The starting design is an 85-residue minibinder, modelled against a mostly loop-built surface of a DUF3828 domain-containing protein from Lysobacter.

Starting design: DEVLDPEVLKPLIEEFLKQSKDEGFKKRVRERFKEFAEKGGTKEESKKLFPNKFSAEQFIKFLKARYKKAPEGSKERKLIEKILN

Target: MPLIALVAAGLLVGAGDTRAACLGDTPVATAGAFYRDHYTFWNDPLPSLERIVSARLLRLLKQDRACGGDGGEVCAIGADPWLDAQDGEARDPRFVAESENMVQVRYRFALGDDQPSQAQVARLRLAREGGCWRVDDLIGPNGGSLRDALARFHESPGAG

Co-folded model of the target and the binder:
Amino acid sequence: MPLIALVAAGLLVGAGDTRAACLGDTPVATAGAFYRDHYTFWNDPLPSLERIVSARLLRLLKQDRACGGDGGEVCAIGADPWLDAQDGEARDPRFVAESENMVQVRYRFALGDDQPSQAQVARLRLAREGGCWRVDDLIGPNGGSLRDALARFHESPGAG
Amino acid sequence: DEVLDPEVLKPLIEEFLKQSKDEGFKKRVRERFKEFAEKGGTKEESKKLFPNKFSAEQFIKFLKARYKKAPEGSKERKLIEKILN
Repeated sequence: MPLIALVAAGLLVGAGDTRAACLGDTPVATAGAFYRDHYTFWNDPLPSLERIVSARLLRLLKQDRACGGDGGEVCAIGADPWLDAQDGEARDPRFVAESENMVQVRYRFALGDDQPSQAQVARLRLAREGGCWRVDDLIGPNGGSLRDALARFHESPGAG
Repeated sequence: DEVLDPEVLKPLIEEFLKQSKDEGFKKRVRERFKEFAEKGGTKEESKKLFPNKFSAEQFIKFLKARYKKAPEGSKERKLIEKILN
């Protein structure tokens, strides 16, 4: 029996295995999933961010990760980019469409469980890439663009 | 739960905090360390030392760098191994 003729069927599977489902079907769903599943994206394994963030944001995150090296030195990302702070936590996040490609992440910021909370808003800019919504930027509650901060730090023409 | 000797951990935390200019953050971490030590210095209690995920992850990166320099067999090296595992 020539079962060898069916070996070619194994080759057909390889191409399909490299595609992942989109993080979400809408900008709001994508933002929610990104927050829940990739909150720590500045420190997550870089392969896990492929097809999750835009190509430009991924390149800048790779540069910042390499800048910190083994020593754990602070480079462009020196605080929690969702919070613009080294301290405190976001509580009760909600995701609200602001425009076709911008989602507000509304949350209560507090330094501790018994401390006063403060309403704050971060924003995710999304872009269509490869048929999916991908995270292109995070704008912290202070209004600063993470992508622009990364670019200024790593794409500066400095002495080097 | 494993115990993380507070006398070994404290100098590591203080060295890490020198990287920050946020005096409020440093004060709150020191307060959390005091509570950690008072509650037995367990690994479970150590999860409460830092007030957010970013600062906790930065401490882990600091410890990894410190581990490479720690003398084999030292109390510091053994404590770092407990935290990283």

Every structure and every effect on binding described here comes from computation, not experiment.

The binder sits on two neighbouring patches. Along its helix 4, Phe54 lies against the target's Trp42 and the loop from Ile77 to Asp80, while binder Lys53, Glu57 and Lys61 meet the target's Tyr39, Thr40, Trp42 and Asn43. Farther along, binder Ala65 and Lys68 reach target Gly71 and Asp70. The other patch, around the target's Gln86 and Asp87, receives binder Phe25 and Arg28 from helix 2, and Ser20, Pro51 and Asn52 from loops. Each trial is built on and compared with the reference, the best design so far.

Trial 1 is p.Phe54Lys, replacing the ring that rests on the target's Trp42 and Ile77 to Asp80. With this swap, the binder is predicted to hold the target far more loosely. The variant cannot be placed reliably, so its contacts are unknown. A likely reason is that lysine gives up a broad nonpolar face and brings a charge that is costly to take out of water. The starting design remains the reference.

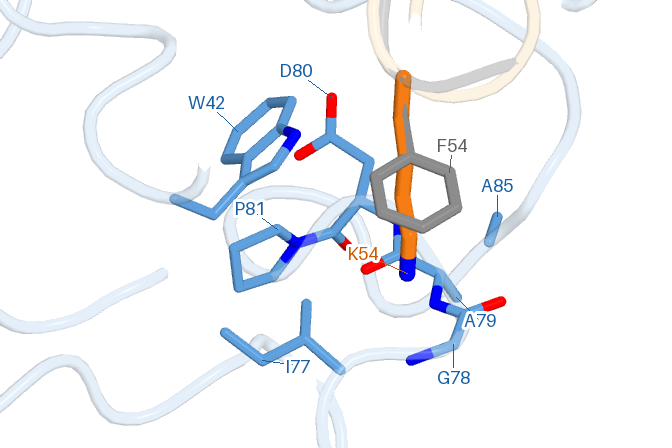
p.Phe54Lys laid onto the earlier pose near target Trp42 and Ile77 to Pro81, with the old side chain gray, the new one orange and target residues blue. These views use one predicted model apiece and draw its polar contacts as dashes; the text follows the consensus of the predictions, so the two can differ.

Trial 2 combines p.Ser20Asp, p.Phe25Leu and p.Phe54Ile. Binder Ser20 hydrogen-bonds to target Gln86, Phe25 leans on target Gln86 and Asp87, and Phe54 covers the target's Trp42 patch. Together the swaps weaken predicted binding greatly, and no trustworthy arrangement of the complex emerges. An aspartate near the target's acidic loop could be responsible, as could the fit of a beta-branched isoleucine, but the trial cannot separate the swaps. None is kept.

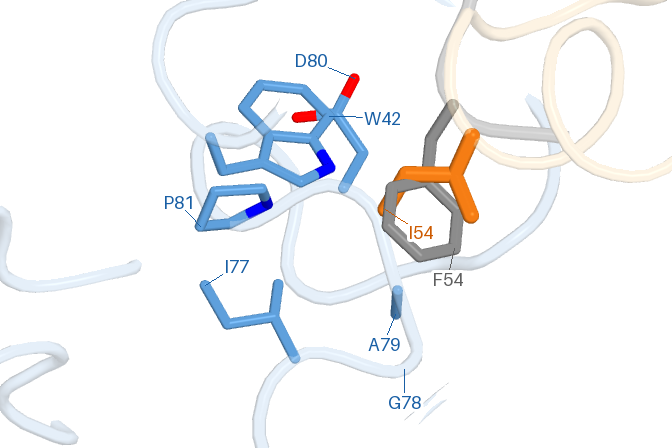
p.Phe54Ile beside target Trp42 and Ile77 to Pro81.

Trial 3 makes p.Phe25Tyr, p.Phe54Ala and p.Lys68Arg, changing the same phenylalanines and the binder lysine that forms a salt bridge with target Asp70. The variant is expected to be less able to bind the target, and is dropped. Binder Tyr25 retains the old contacts, but Arg68 meets target Asp70 without the salt bridge, and Ala54 no longer reaches target Ile77 to Ala79. Binder Glu57 also loses its hydrogen bond to target Trp42 and its contact with Asn43. The space left by alanine is a plausible contributor.

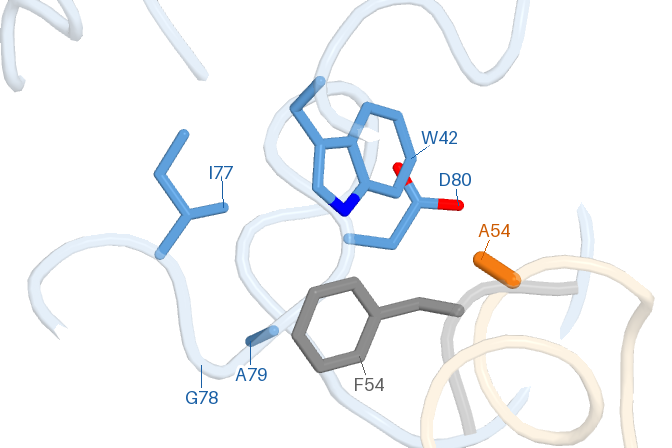
p.Phe54Ala with target Trp42 and Ile77 to Asp80.

Trial 4 combines p.Glu38Lys, p.Pro51Lys and p.Phe54Leu. Binder Glu38, on helix 2, has no lasting contact with the target, Pro51 rests on target Asp87, and Phe54 occupies the target's Trp42 patch. Under these swaps, the interface is predicted to become much stronger, and all three enter the reference.

Binder Leu54 sits against target Trp42, Ala79 and Asp80. Binder Lys51 only grazes target Asp87 to Glu89 and Leu111, and the new Lys38 finds no steady partner. Elsewhere, binder Arg32 gains a salt bridge to target Asp87, while Arg28 keeps its own but loses close packing there. Binder Asn52 settles against target Gln86 and moves a hydrogen bond from that residue's backbone to that of Ala85. The bridge from binder Lys68 to target Asp70 goes. Added positive charge may suit this acidic site, with leucine preserving a nonpolar contact, but no single swap can be credited.

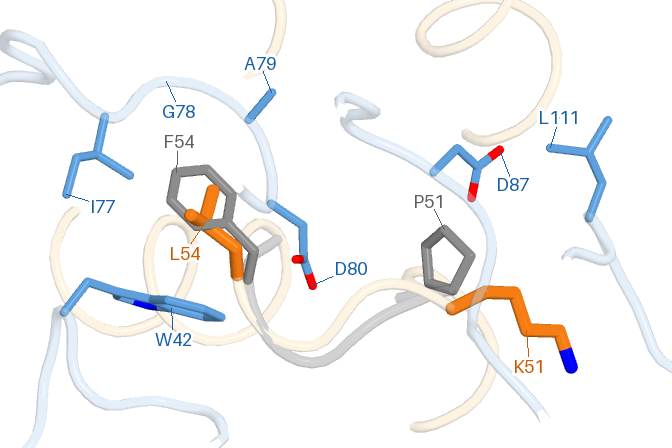
p.Phe54Leu and p.Pro51Lys with target Trp42, Ile77 to Asp80, Asp87 and Leu111.

Trial 5 brings p.Phe25Ile, p.Lys53Ile and p.Glu57Pro. Binder Phe25 contacts target Gln86 and Asp87, and Lys53 lies along target Tyr39 and Thr40. Binder Glu57 touches target Thr40 and Asn43 and hydrogen-bonds to Trp42. With this set, the binder is modelled as binding far more loosely, and its position on the target is unresolved. Proline lacks the backbone NH that a helix needs, so distortion of helix 4 is a reasonable suspect, though either isoleucine may contribute. The reference stands.

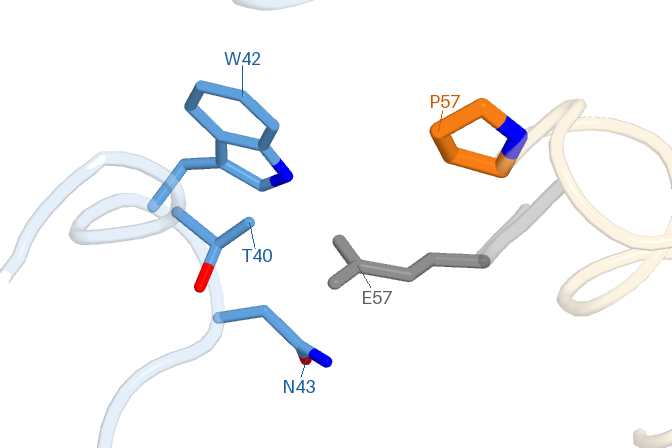
p.Glu57Pro laid onto the earlier pose, with target Thr40, Trp42 and Asn43.

Trial 6 is p.Leu54Glu, at the leucine that meets target Trp42, Ala79 and Asp80. The swap weakens computed binding and is not kept. Glutamate retains those neighbours and adds hydrogen bonds to target Trp42 and Asn43, but binder Glu57 loses its bond to that tryptophan and binder Lys53 leaves target Tyr39. The new bonds probably cannot repay the cost of putting an acid on a partly nonpolar patch beside the target's Asp80.

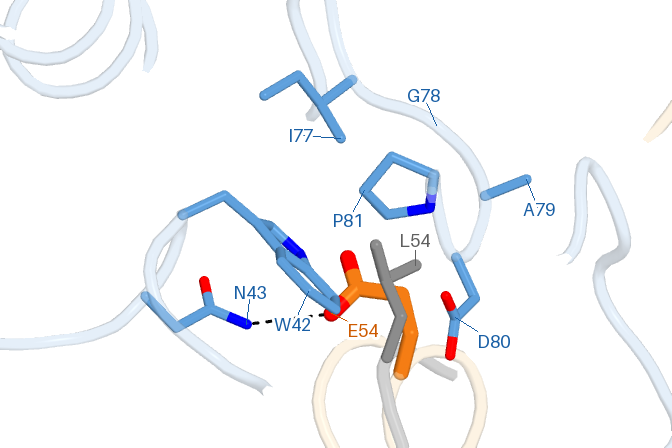
p.Leu54Glu among target Trp42, Asn43 and Ile77 to Pro81.

Trial 7 is p.Phe25Leu alone, replacing the ring against target Gln86 and Asp87. The variant is expected to be about as able to bind as the reference, which stays. Leucine touches the same residues. Binder Arg32 gains a hydrogen bond to the backbone of target Leu111, Lys51 settles on target Gly88, and Ala65 leaves target Gly71. A sizeable nonpolar side chain seems sufficient here, which suggests that this swap alone does not account for trial 2.

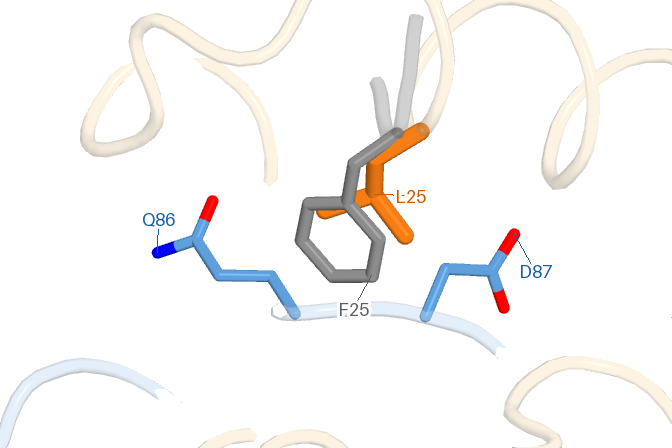
p.Phe25Leu against target Gln86 and Asp87.

Trial 8 combines p.Phe25Val, p.Lys51Gly and p.Gln58Lys. Binder Phe25 covers target Gln86 and Asp87, Lys51 skims the same region, and Gln58, on helix 4, hydrogen-bonds to the backbone of target Ile77. Under these swaps, the modelled interface becomes weaker, and none is carried forward. Valine reaches only target Gln86, and the new Lys58 brushes target Ile77 without the bond. There are gains too: the glycine backbone bonds to target Asp87 and Gly88, and binder Asn52, Lys61 and Lys68 add interactions with target Gln86, Gly72 and Asp70, respectively. The losses, or glycine's flexibility, may outweigh them.

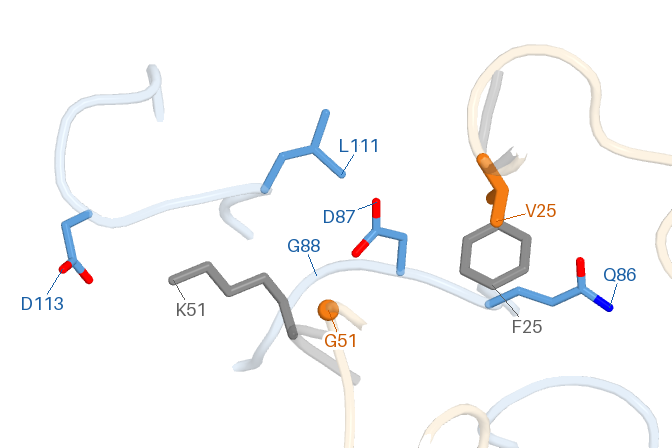
p.Lys51Gly and p.Phe25Val with target Gln86 to Gly88, Leu111 and Asp113.

Trial 9 is p.Gln19Met, at a helix 1 residue in faint contact with target Val74. With this swap, the binder is predicted to bind much like the reference, which is retained. Methionine only skims target Gly72 and Val74, probably too lightly for its nonpolar surface to matter.

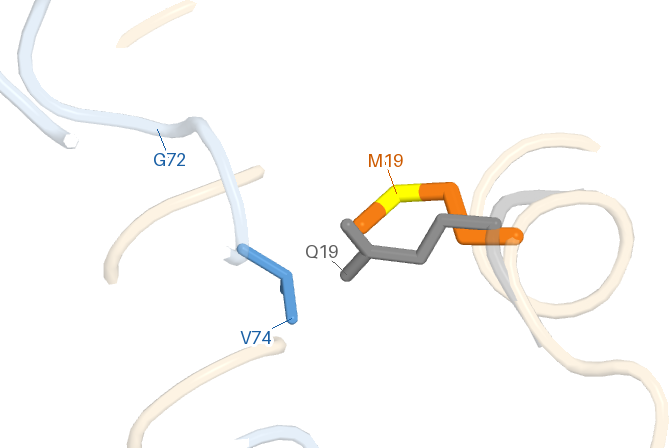
p.Gln19Met near target Gly72 and Val74.

Trial 10 makes p.Ser20Lys, p.Arg28His and p.Lys68Thr. Binder Ser20 hydrogen-bonds to target Gln86, Arg28 pairs with target Asp87 and leans on target Leu111, and Lys68 just reaches target Asp70. The swaps weaken predicted binding severely and are dropped. There is no dependable model of the new contacts. Histidine, shorter than arginine and mostly neutral, is unlikely to sustain the salt bridge, and lysine may not fit where serine did, but their shares are unknown.

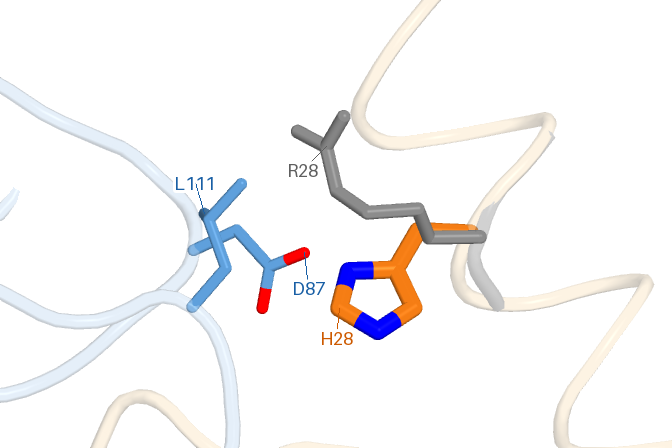
p.Arg28His laid onto the earlier pose, with target Asp87 and Leu111.

Trial 11 is p.Glu57Gln, at the helix 4 glutamate that lies on target Thr40 and Asn43 and hydrogen-bonds to target Trp42. The variant is expected to be better able to bind the target, and becomes the reference. Glutamine makes the same contacts. Binder Asn52 gives up its bond to the backbone of target Ala85, and now touches and hydrogen-bonds to target Asp80. The amide preserves shape and hydrogen bonding while shedding a negative charge, which probably eases repulsion from the acidic site.

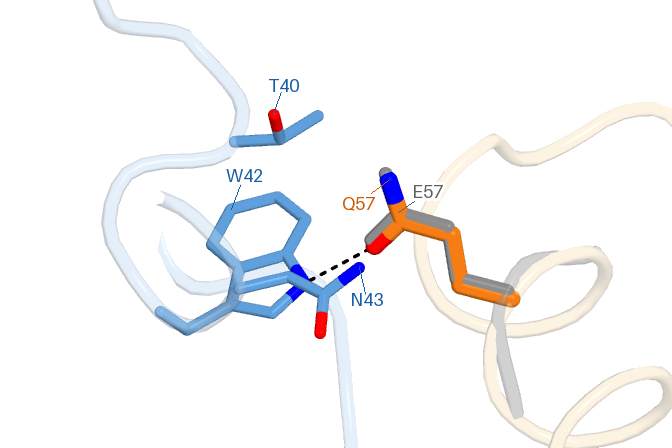
p.Glu57Gln with target Thr40, Trp42 and Asn43.

Trial 12 is p.Phe25Gln, again at the ring over target Gln86 and Asp87. Under this swap, the computed interface becomes much weaker, so phenylalanine stays. Glutamine keeps both neighbours and even bonds to the backbone of target Gln86, while binder Arg32 bonds to that of target Leu111. However, binder Asn52 shifts from target Asp80 back to Ala85, and binder Gln58 loses contact with target Val74. Since leucine is tolerated, nonpolar character appears to matter more here than an extra hydrogen bond.

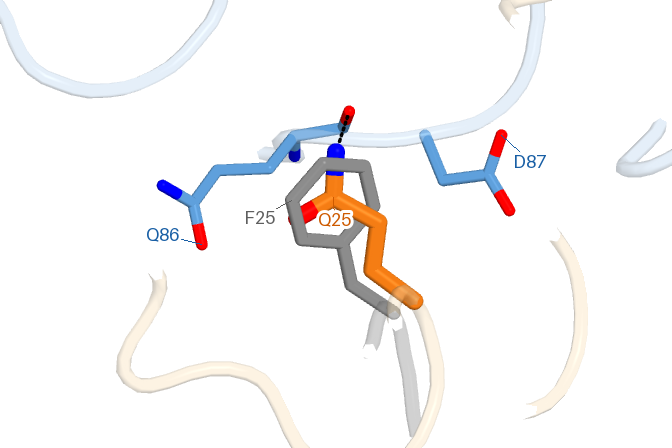
p.Phe25Gln against target Gln86 and Asp87.

Trial 13 is p.Gln19Phe, at the glutamine that grazes target Val74. With this swap, predicted binding is about the same, and the reference is unchanged. The ring finds no stable partner, and binder Gln58 slips off target Val74. As with methionine, the position seems too peripheral to reward a hydrophobic residue.

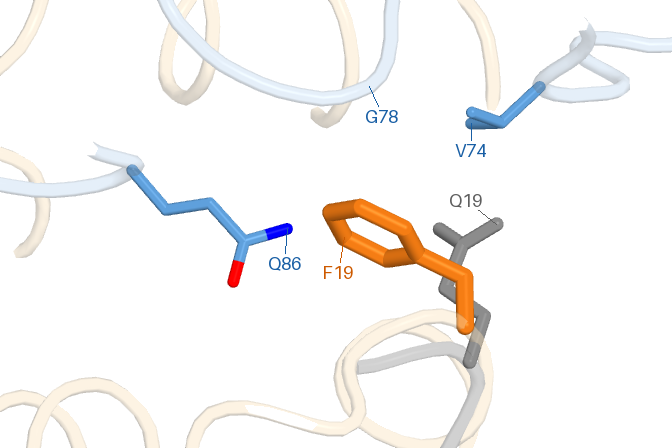
p.Gln19Phe with target Val74, Gly78 and Gln86.

Trial 14 combines p.Asn52Trp, p.Lys53Gln and p.Gln58Trp. Binder Asn52 nestles among target Asp80, Gln86 and Asp87, hydrogen-bonding to Asp80 and the Gly88 backbone. Binder Lys53 lies on target Tyr39 and Thr40, and binder Gln58 touches target Val74 and bonds to the Ile77 backbone. The swaps weaken modelled binding greatly, leave no credible placement, and are discarded. Bulky tryptophans probably cannot reproduce the close polar fit of the amides, although no swap is tested separately.

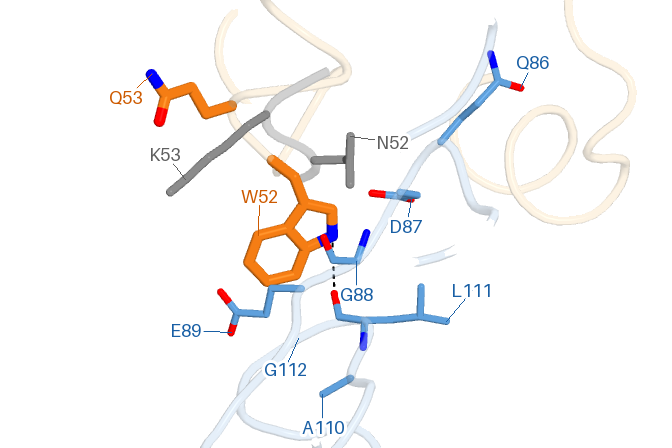
p.Asn52Trp and p.Lys53Gln with target Gln86 to Glu89 and Ala110 to Gly112.

Trial 15 is p.Lys68Arg alone, at the lysine in marginal contact with target Asp70. The variant is expected to be about equally able to bind, and is not adopted. Arginine hydrogen-bonds to that aspartate's backbone, but at the rim of the interface competition from water may leave such a bond worth little.

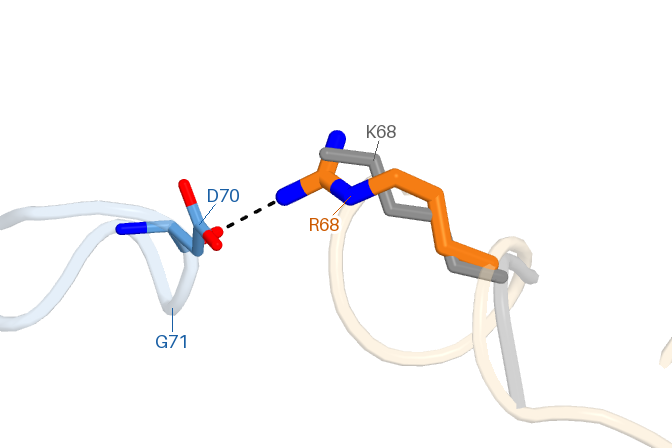
p.Lys68Arg beside target Asp70 and Gly71.

Trial 16 is p.Leu54Tyr, at the leucine against target Trp42, Ala79 and Asp80. Under this swap, the interface is predicted to become neither clearly stronger nor weaker, and leucine stays. Tyrosine also covers target Ile77 and Gly78 and bonds to the Ile77 backbone. Binder Gln57 gains a hydrogen bond to target Asn43, Gln58 trades its contact with target Val74 for a bond to the backbone of target Gly72, and Asn52 moves from target Asp80 to Ala85. Gains and losses may cancel, with either large, uncharged side chain serving the patch.

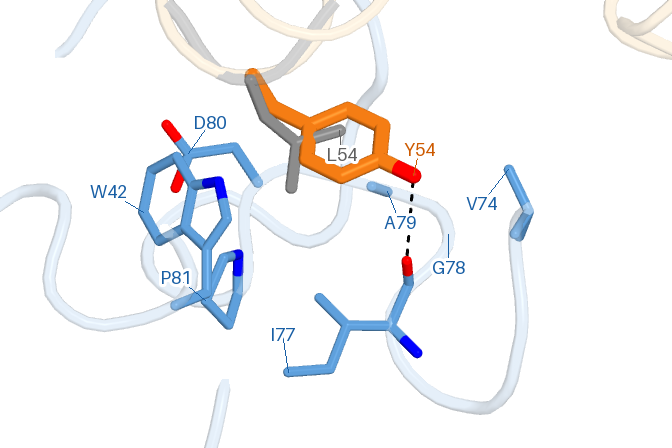
p.Leu54Tyr among target Trp42, Val74 and Ile77 to Pro81.

Trial 17 is p.Lys61Tyr, at a helix 4 lysine that lightly brushes target Asn43 and Gly72. With this swap, the binder is predicted to hold the target more loosely, so lysine stays. Tyrosine rests against both residues and hydrogen-bonds to the asparagine, so the contacts do not explain the result. Loss of a positive charge near an acidic surface is one possibility.

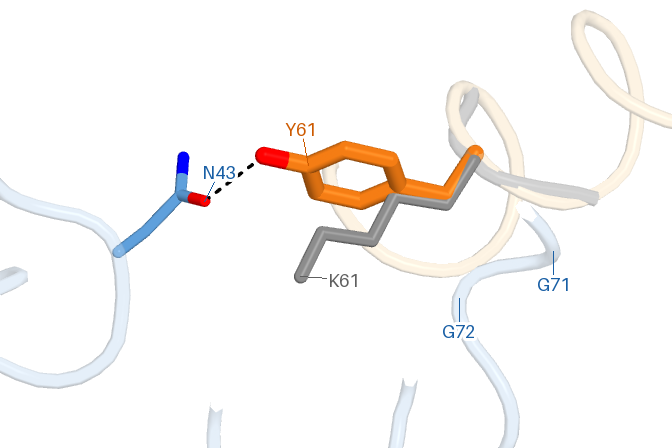
p.Lys61Tyr with target Asn43, Gly71 and Gly72.

Trial 18 is p.Gln58Ala, at the glutamine that touches target Val74 and bonds to the backbone of target Ile77. The swap weakens computed binding and is not kept. Alanine makes no lasting contact, and binder Asn52 again leaves target Asp80 for Ala85. New hydrogen bonds from binder Arg32 and Gln57 to target Leu111 and Asn43 do not compensate. Glutamine's reach to the target backbone is probably what matters, since trial 13 loses the contact with target Val74 without clear cost.

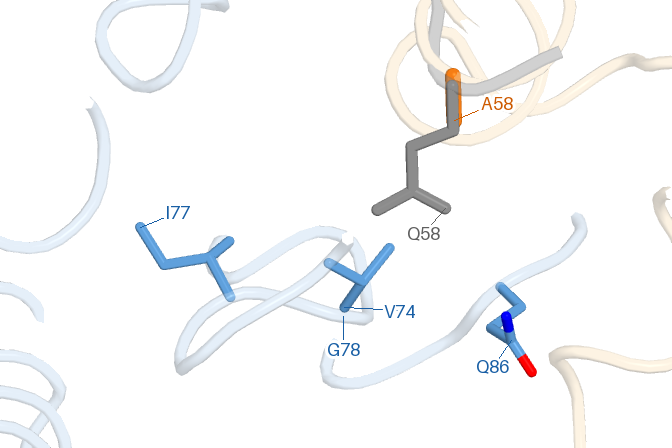
p.Gln58Ala with target Val74, Ile77, Gly78 and Gln86.

The best design overall is the reference from trial 11, carrying p.Glu38Lys, p.Pro51Lys, p.Phe54Leu and p.Glu57Gln. It is predicted to bind far better than the start, and its interface is modelled with confidence.

Final design: DEVLDPEVLKPLIEEFLKQSKDEGFKKRVRERFKEFAKKGGTKEESKKLFKNKLSAQQFIKFLKARYKKAPEGSKERKLIEKILN

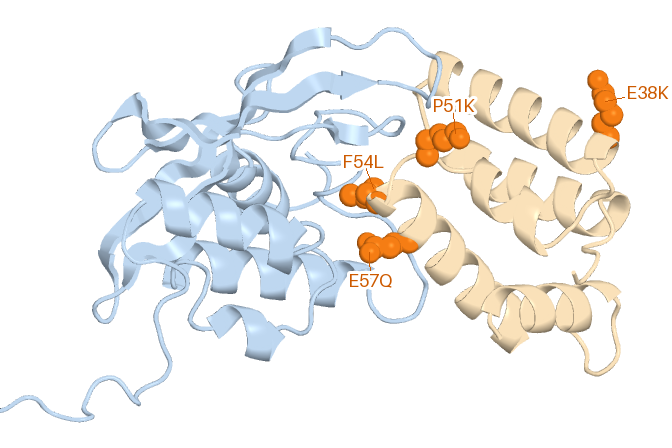
The whole final complex, with the target pale blue, the binder pale orange and the side chains that differ from the start as orange spheres.

Against this target, the predictions favor a large, uncharged side chain at binder position 54, over the target's Trp42, Ala79 and Asp80. Leucine and tyrosine serve about equally, while lysine and glutamate are disfavored. Nearby they favor glutamine at binder positions 57 and 58, hydrogen-bonding to target Trp42 and the Ile77 backbone. At binder position 25, against target Gln86 and Asp87, they favor nonpolar bulk, either phenylalanine or leucine.

The favored interface also has binder Arg28 and Arg32 paired with target Asp87, binder Ser20 and Ser55 bonded to target Gln86, binder Asn52 linking target Asp80 and Gly88, and binder Lys53 on target Tyr39 and Thr40. These seem worth keeping, though none is tested alone. Binder positions 19 and 68 offer little in the single swaps tried. Overall, the predictions lean toward a less negative binder that keeps Lys61, and away from charge at position 54, a polar amide at 25 and a truncated side chain at 58. Less certainly, since those swaps come in groups, they discourage proline within helix 4 and tryptophan in place of the amides that reach the target's backbone.